# Shaping a nanobody against a DUF4097 protein

Our target is a bacterial protein containing a DUF4097 domain. The site is a run of neighboring strands and loops, where valines and asparagines recur side by side.

Target sequence: MRHLPAIGLLVLAALPLTAQETRFTPALKAGDRLAISNINGSVTVTRTSGSTAEVVVTKTVKKGDGNLVKAIMEEDAGVVRVCTIYLNRDPDRTTCAGRNSIERGKGKELEVEMRYDVRVPSGVVFEGGTVNGEMSVRGLDRPATVNTVNGSITFDGAGASELQTVNGAITASFDRTGWVGASNIRTVNGAITLTLPSDASLEVSGSTVSGGVTSDFNVTTSGRWGPKRFSGTIGGGGRSLELETVNGAITIRKK

Starting nanobody: QVQLQESGGGLVQPGGSLRLSCAASGDDSNIYSVGWYRQAPGHQRELVAVKRSGKPPNYTESVKGRFTISRDNARKMVYLQMNSLKPEDTAVYYCNAVSVEVEFPRITYDIYWGQGTQVTVSS

Structure prediction before any mutation:
Amino acid sequence: MRHLPAIGLLVLAALPLTAQETRFTPALKAGDRLAISNINGSVTVTRTSGSTAEVVVTKTVKKGDGNLVKAIMEEDAGVVRVCTIYLNRDPDRTTCAGRNSIERGKGKELEVEMRYDVRVPSGVVFEGGTVNGEMSVRGLDRPATVNTVNGSITFDGAGASELQTVNGAITASFDRTGWVGASNIRTVNGAITLTLPSDASLEVSGSTVSGGVTSDFNVTTSGRWGPKRFSGTIGGGGRSLELETVNGAITIRKK
Amino acid sequence: QVQLQESGGGLVQPGGSLRLSCAASGDDSNIYSVGWYRQAPGHQRELVAVKRSGKPPNYTESVKGRFTISRDNARKMVYLQMNSLKPEDTAVYYCNAVSVEVEFPRITYDIYWGQGTQVTVSS
Repeated sequence: MRHLPAIGLLVLAALPLTAQETRFTPALKAGDRLAISNINGSVTVTRTSGSTAEVVVTKTVKKGDGNLVKAIMEEDAGVVRVCTIYLNRDPDRTTCAGRNSIERGKGKELEVEMRYDVRVPSGVVFEGGTVNGEMSVRGLDRPATVNTVNGSITFDGAGASELQTVNGAITASFDRTGWVGASNIRTVNGAITLTLPSDASLEVSGSTVSGGVTSDFNVTTSGRWGPKRFSGTIGGGGRSLELETVNGAITIRKK
Repeated sequence: QVQLQESGGGLVQPGGSLRLSCAASGDDSNIYSVGWYRQAPGHQRELVAVKRSGKPPNYTESVKGRFTISRDNARKMVYLQMNSLKPEDTAVYYCNAVSVEVEFPRITYDIYWGQGTQVTVSS
């Protein structure tokens, strides 16, 4: 005869922290773009040796109907987009296109975290952001674009076209400085720490409104009573790199 | 584009009070945060108070309990109520706003400043 223990067989209390995974495995070749757009949750990005990108989205429902928050993928020639969409105010939404409010998905009746773990093939260009969460990007071999609003950015890789937050620090390490075009690293409320190779060759400039500037490379500072500004030619010069914050220090280190 | 204009500065005795106002004009639909900064003679500009959308205000330590930031979205106004003023509060006060636009796959922001208003605390 079988026992039916009503309590010991079933753990009934754990529904509020249910986690679910959605996985996307698009094929991307060198020169193609992968774009990630999230709102609530962190995004972690690493490089992979294969030609298949991997985007794993972990949904954690803290309050409300988790089916109102989805990750979707769109594929166009040479571009893959994976984004978080919200159906609570737009139940017919099926695309990544459209404006989002930074307050979307927050409220008394819906609280859902979407955490992204992303694997980027060699030579693929990454562009991505979140709003309420940290961005961690490591080992990419093409310049990246990385954004958040309420969170820090940790970056290491070949270089970046843009690293940008509002409330958070930016800690970046570039492997080289020979990429074409200008780059910027910007926050409002947070420090910027940039580590460059000892053989770096670039034009550097920047400012902070409220904070100090420290550099292992020779730079000229100005703005004793206004925003502190600096500029300098590192090595043989070349592409420009601009570092800006409002409330925070700027530190440039040599590897 | 957003334009910011401060008012309400002036001369006040130690222990007195002032209320600064900042009027926003233009397209303020994407304003994420508002704040006040100050710059005293011989010093770098420093954060005084910030109010982010949906978050409680934050203050620099030297003004906690004395200053209050508030926002009236309907009137497009930002206020700084300054109580128990001290000589070291003497500065030009600047209104600040940050707009944030989320348009997949990008997030962009812009920073706006007012022209400043003088606050002088002396006997």

Residues are numbered sequentially along each chain, without an antibody numbering scheme. Every structure and binding effect here is a computational prediction, with no experimental measurement behind it.

The nanobody lays its CDR3 across the site, with CDR1, CDR2 and the framework alongside. We compare each variant with the reference, the best design so far, beginning with the starting nanobody.

## p.Glu103Asn + p.Ile107Gln + p.Thr108Leu

These CDR3 substitutions give a poorer predicted binder. Ile107 lies against target Gly129, Thr130 and Asn147 and makes a backbone hydrogen bond to Gln164. Glutamine gives up that bond and some packing, bonding to the Thr130 backbone instead. Positions 103 and 108 hardly engage the target, so we might suspect 107, but cannot isolate it.

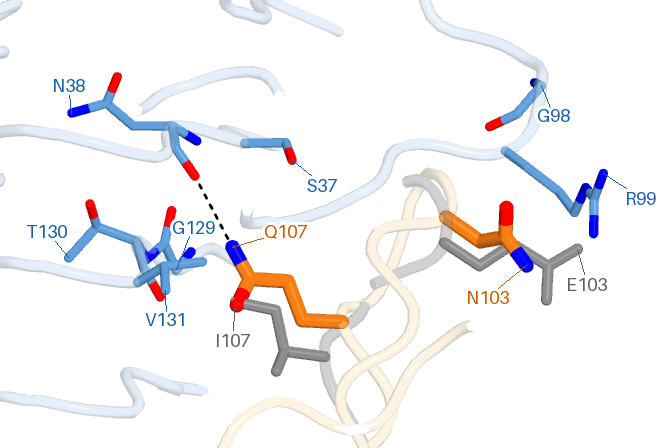
Binder p.Ile107Gln and p.Glu103Asn near target Gly98, Arg99, Gly129 and Thr130, with old side chains gray, new ones orange and target residues blue. Here and below, any dashes link polar atoms that lie close in one sampled model; only those that persist from model to model count as bonds in the text.

## p.Tyr32Phe

With phenylalanine here in CDR1, we get an equally good predicted binder. Tyr32 rests on target Ile102, Val149 and Val166 and hydrogen-bonds to Asn150 and Asn167. Removing the hydroxyl removes those bonds, but the ring keeps its packing and adds Asn150, which apparently suffices.

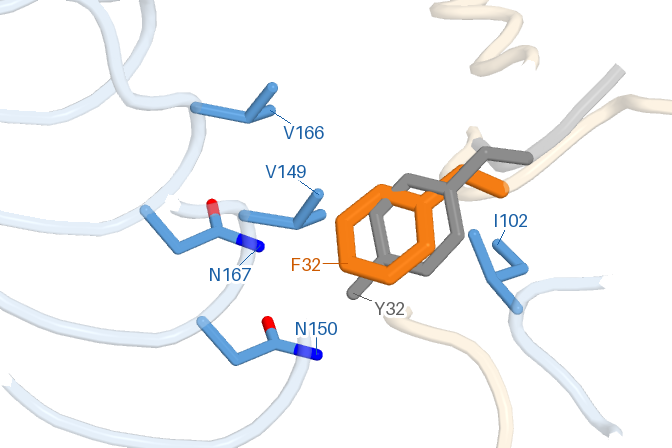
Binder p.Tyr32Phe beside target Ile102, Val149, Asn150, Val166 and Asn167.

## p.Tyr32His

Histidine also makes a comparable predicted binder. It strikes the opposite bargain, keeping the bonds to target Asn150 and Asn167 while its smaller ring packs only against Val149. We keep tyrosine.

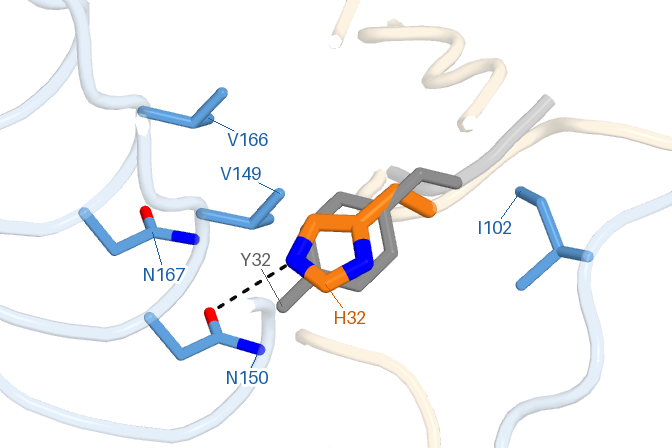
Binder p.Tyr32His with target Val149, Asn150 and Asn167.

## p.Ile111Val

This variant is a better predicted binder and becomes the reference. Near the end of CDR3, isoleucine touches target Val188, whereas the shorter valine meets Val246. Framework Trp113 also gains target Val209. Trimming the side chain may let this region settle more snugly on the target's nonpolar surface.

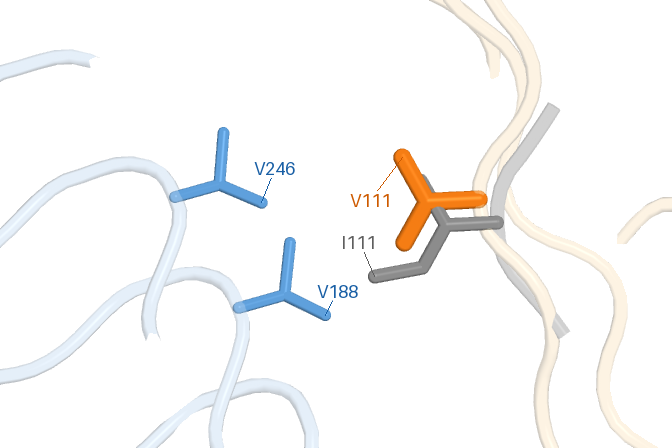
Binder p.Ile111Val with target Val188 and Val246.

## p.Pro105Leu

Leucine in mid-CDR3 yields neither a better nor a poorer predicted binder. It keeps proline's contact with target Glu127 and adds Ala35, but neighboring Phe104 slips away from target Asn38 and Ile39. Gains and losses may cancel, and proline stays.

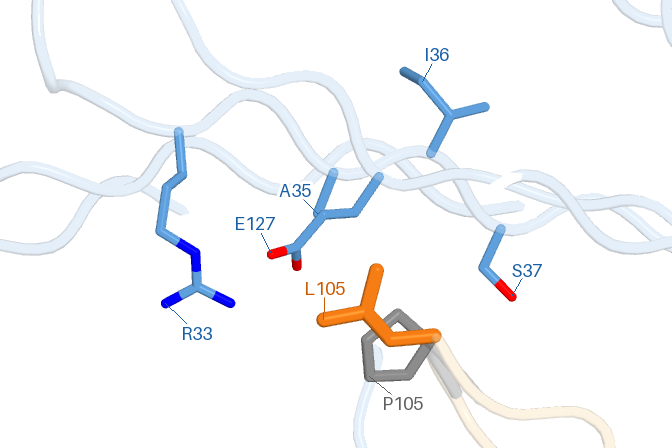
Binder p.Pro105Leu near target Ala35 and Glu127.

## p.Val102Glu

Here we have a poorer predicted binder. CDR3's Val102 touches target Asn100 and Val131 and pairs backbone to backbone with Asn100, much as strands do in a sheet. Glutamate replaces all this with a hydrogen bond to target Ser37. A charged side chain probably fits badly here and disrupts the pairing.

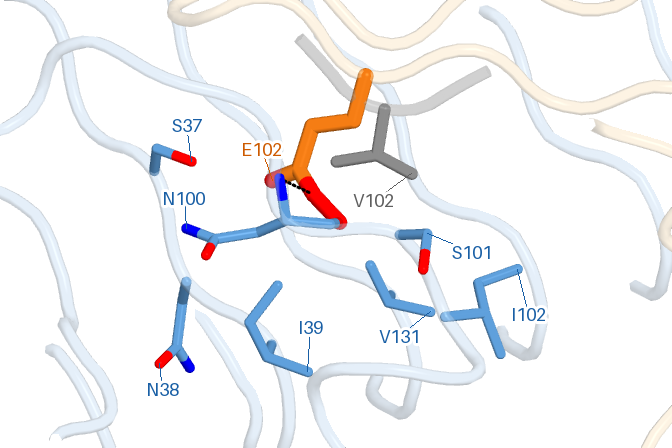
Binder p.Val102Glu among target Ser37, Asn100 and Val131.

## p.Val100Met + p.Phe104Met + p.Ile107Gln

Together, these make a poorer predicted binder. Binder position 100 moves from target Ile102 to Val149. Met104 keeps target Ser37 but trades Asn38, Ile39 and Asn100 for Gly129 and Thr130. Gln107 retains the backbone bond to target Gln164 and adds one to Thr148. The contacts offer no clear culprit, though all three new side chains are more flexible.

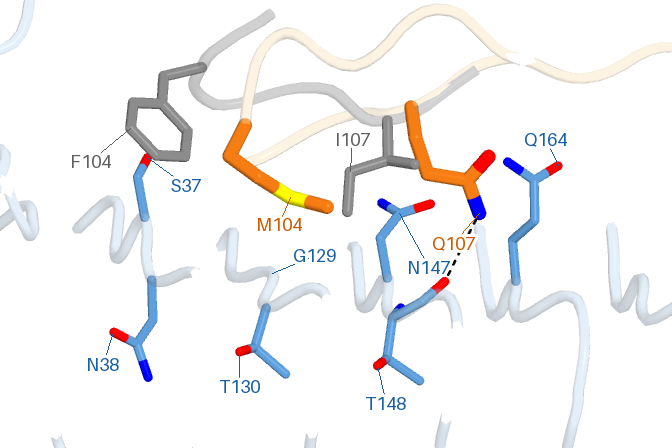
Binder p.Phe104Met and p.Ile107Gln near target Ser37, Gly129, Thr130, Thr148 and Gln164.

## p.Arg52Thr

This CDR2 variant is about as good a predicted binder as the reference. Arginine hydrogen-bonds to target Asn150 and leans on Asn167, while threonine only grazes Asn167. Those contacts seem dispensable, although arginine remains in the reference.

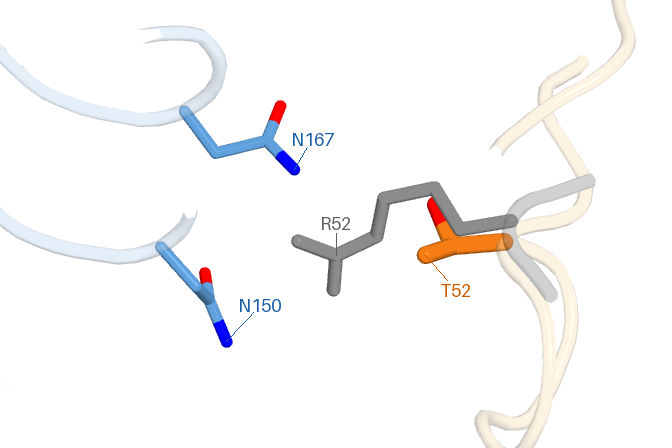
Binder p.Arg52Thr beside target Asn150 and Asn167.

## p.Tyr109Phe

Removing this CDR3 hydroxyl produces a better predicted binder, and we carry it forward. Tyrosine sits against target Gln164, Val166, Arg186, Thr187 and Val188, bonding to the Thr187 backbone. Phenylalanine loses that bond but keeps the packing, adds Thr165 and bonds through its own backbone to Arg186. A purely nonpolar ring seems to seat better here.

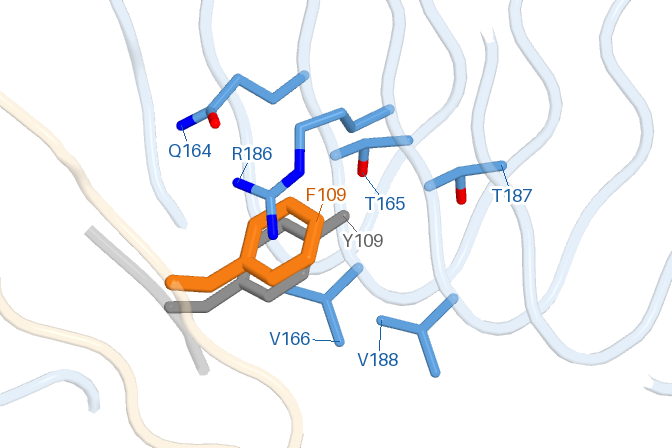
Binder p.Tyr109Phe against target Gln164, Thr165, Val166, Arg186, Thr187 and Val188.

## p.Tyr32Trp

Tryptophan is a poorer choice for the predicted binder. It covers target Ile102, Val149 and Val166 but loses tyrosine's bonds to Asn150 and Asn167. Phenylalanine tolerated that loss in an earlier reference, so bulk may be the problem. Binder Val98 also leaves target Val188.

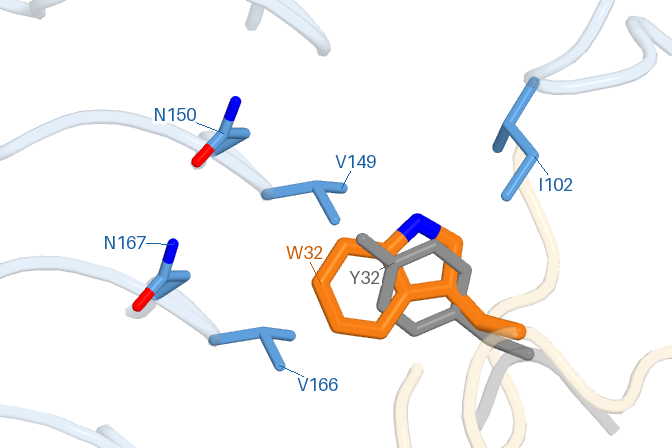
Binder p.Tyr32Trp with target Ile102, Val149 and Val166.

## p.Tyr32Asp

The aspartate variant is a poorer predicted binder. Tyrosine's packing on target Ile102 and Val166 disappears along with its hydrogen bonds, leaving a glancing contact with Asn167. This short, charged side chain seems unable to replace a ring.

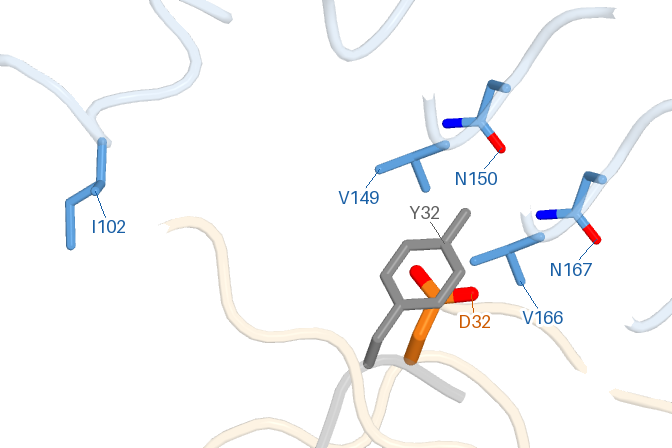
Binder p.Tyr32Asp near target Ile102, Val166 and Asn167.

## p.Tyr32Ile + p.Ser53Asn + p.Phe109Tyr

This combination gives a poorer predicted binder. Ile32 keeps only target Val166, and Asn53 in CDR2 loses serine's faint contact with target Glu103. Tyr109 lets go of target Thr165, Arg186 and Thr187. Restoring tyrosine reverses an earlier gain, but we cannot divide the blame.

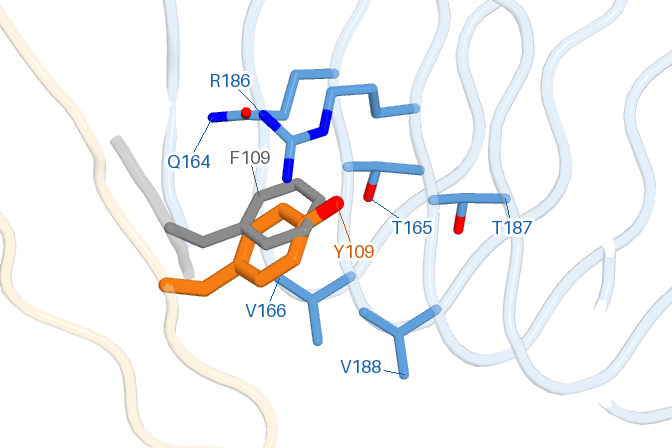
Binder p.Phe109Tyr beside target Gln164, Val166, Arg186 and Val188.

## p.Tyr32Ser

With serine, the design is a poorer predicted binder. It only brushes target Ile102, and tyrosine's other contacts are gone. A hydroxyl alone seems of little use without a ring to fill the space and carry it to the target's asparagines.

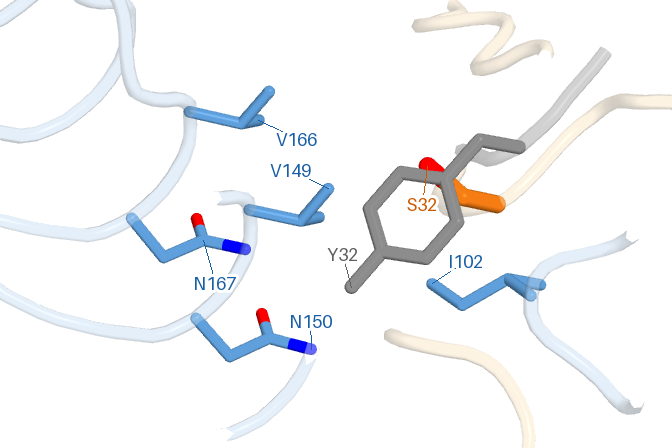
Binder p.Tyr32Ser near target Ile102, Asn150 and Asn167.

## p.Ser53Tyr + p.Phe104His + p.Phe109Glu

This variant is a far poorer predicted binder. Tyr53 gains a hydrogen bond to target Glu103. His104 bonds to target Ser37 and Asn100 but leaves Asn38, Ile39 and Cys83. Glu109 retains only target Gln164, abandoning the rest of the ring's broad footprint. Placing a charge beside the target's valines is plausibly costly, though it is not tested alone.

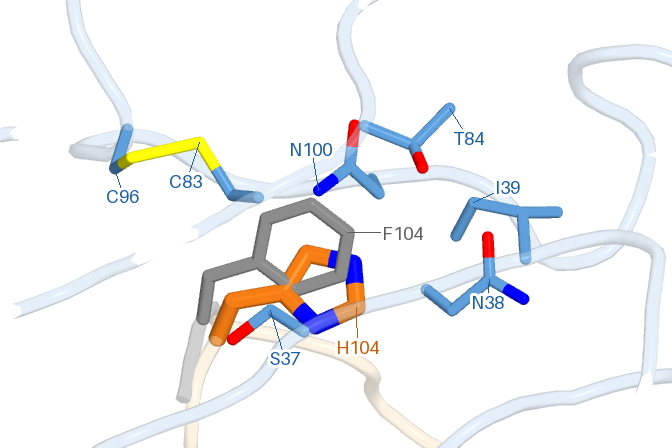
Binder p.Phe104His among target Ser37, Asn38, Ile39, Cys83 and Asn100.

## p.Glu103Leu

Leucine leaves us with a similar predicted binder. CDR3's Glu103 forms a salt bridge with target Arg99. Leucine instead lies against Gly98 and Arg99, while binder Phe104 gains a backbone bond to Gly98. These may offset the lost bridge, and glutamate stays.

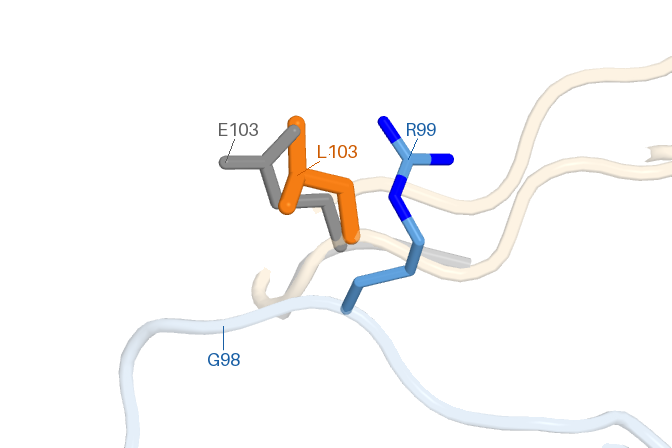
Binder p.Glu103Leu beside target Gly98 and Arg99.

## p.Ser99Thr + p.Glu101Tyr + p.Phe104Leu

These substitutions make a better predicted binder, which becomes the reference. Binder position 99 has no lasting contact before or after. Tyr101 gives up glutamate's salt bridge but still lies against target Arg99. Leu104 leaves target Asn38, Ile39, Cys83 and Asn100 for Gly129 and Thr130, and adds a backbone bond to Ser37. Binder Pro105 gains a backbone bond to target Asn147.

The loop may simply sit better. Met104 made similar packing contacts in a poorer variant, so we cannot credit leucine alone.

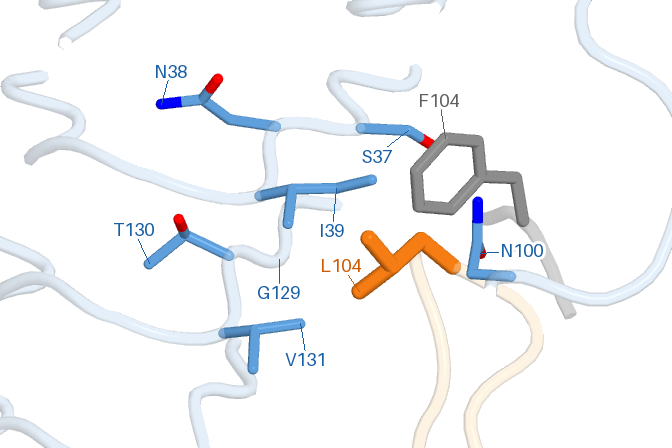
Binder p.Phe104Leu among target Ser37, Asn100, Gly129 and Thr130.

## The resulting design

Our best design carries p.Ser99Thr + p.Glu101Tyr + p.Phe104Leu + p.Tyr109Phe + p.Ile111Val, all in CDR3. It is a far better predicted binder than the starting nanobody, and its interface is modelled with confidence.

Final sequence: QVQLQESGGGLVQPGGSLRLSCAASGDDSNIYSVGWYRQAPGHQRELVAVKRSGKPPNYTESVKGRFTISRDNARKMVYLQMNSLKPEDTAVYYCNAVTVYVELPRITFDVYWGQGTQVTVSS

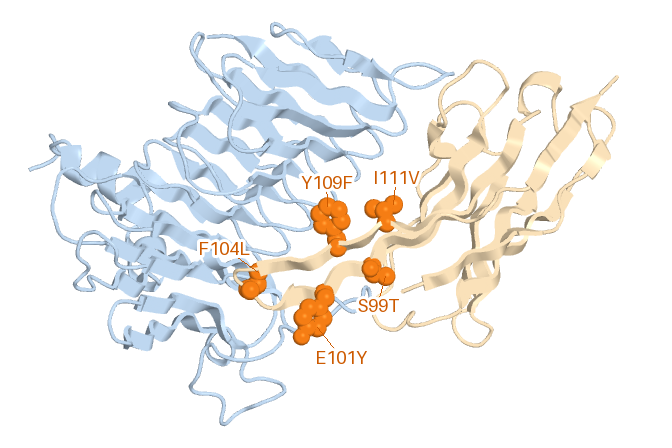
The final complex, with the target pale blue, the binder pale orange and side chains that differ from the start as orange spheres.

## What this target wants

The predictions favor a largely nonpolar CDR3 held by backbone hydrogen bonds. Binder Val102 pairs with target Asn100, Leu104 with Ser37, Pro105 with Asn147, Ile107 with Gln164, and Phe109 with Arg186. The clearest individual preferences are phenylalanine at 109, against target Val166 and Val188, and valine at 111, against target Val246.

At binder position 32, they favor a single aromatic ring: tyrosine, phenylalanine or histidine. Positions 52, 103 and 105 tolerate the alternatives tried. Binder Arg106 forms a salt bridge with target Glu127, and framework Tyr37, Gln44, Arg45 and Trp113 cover the region around target Val209 and Val246, though none of these is varied.

The predictions disfavor tryptophan, aspartate or serine at binder position 32 and glutamate at 102. Glutamine at 107 and glutamate at 109 also look risky, but appear only in combinations. Above all, they give us little reason to trade close packing for an extra side-chain hydrogen bond.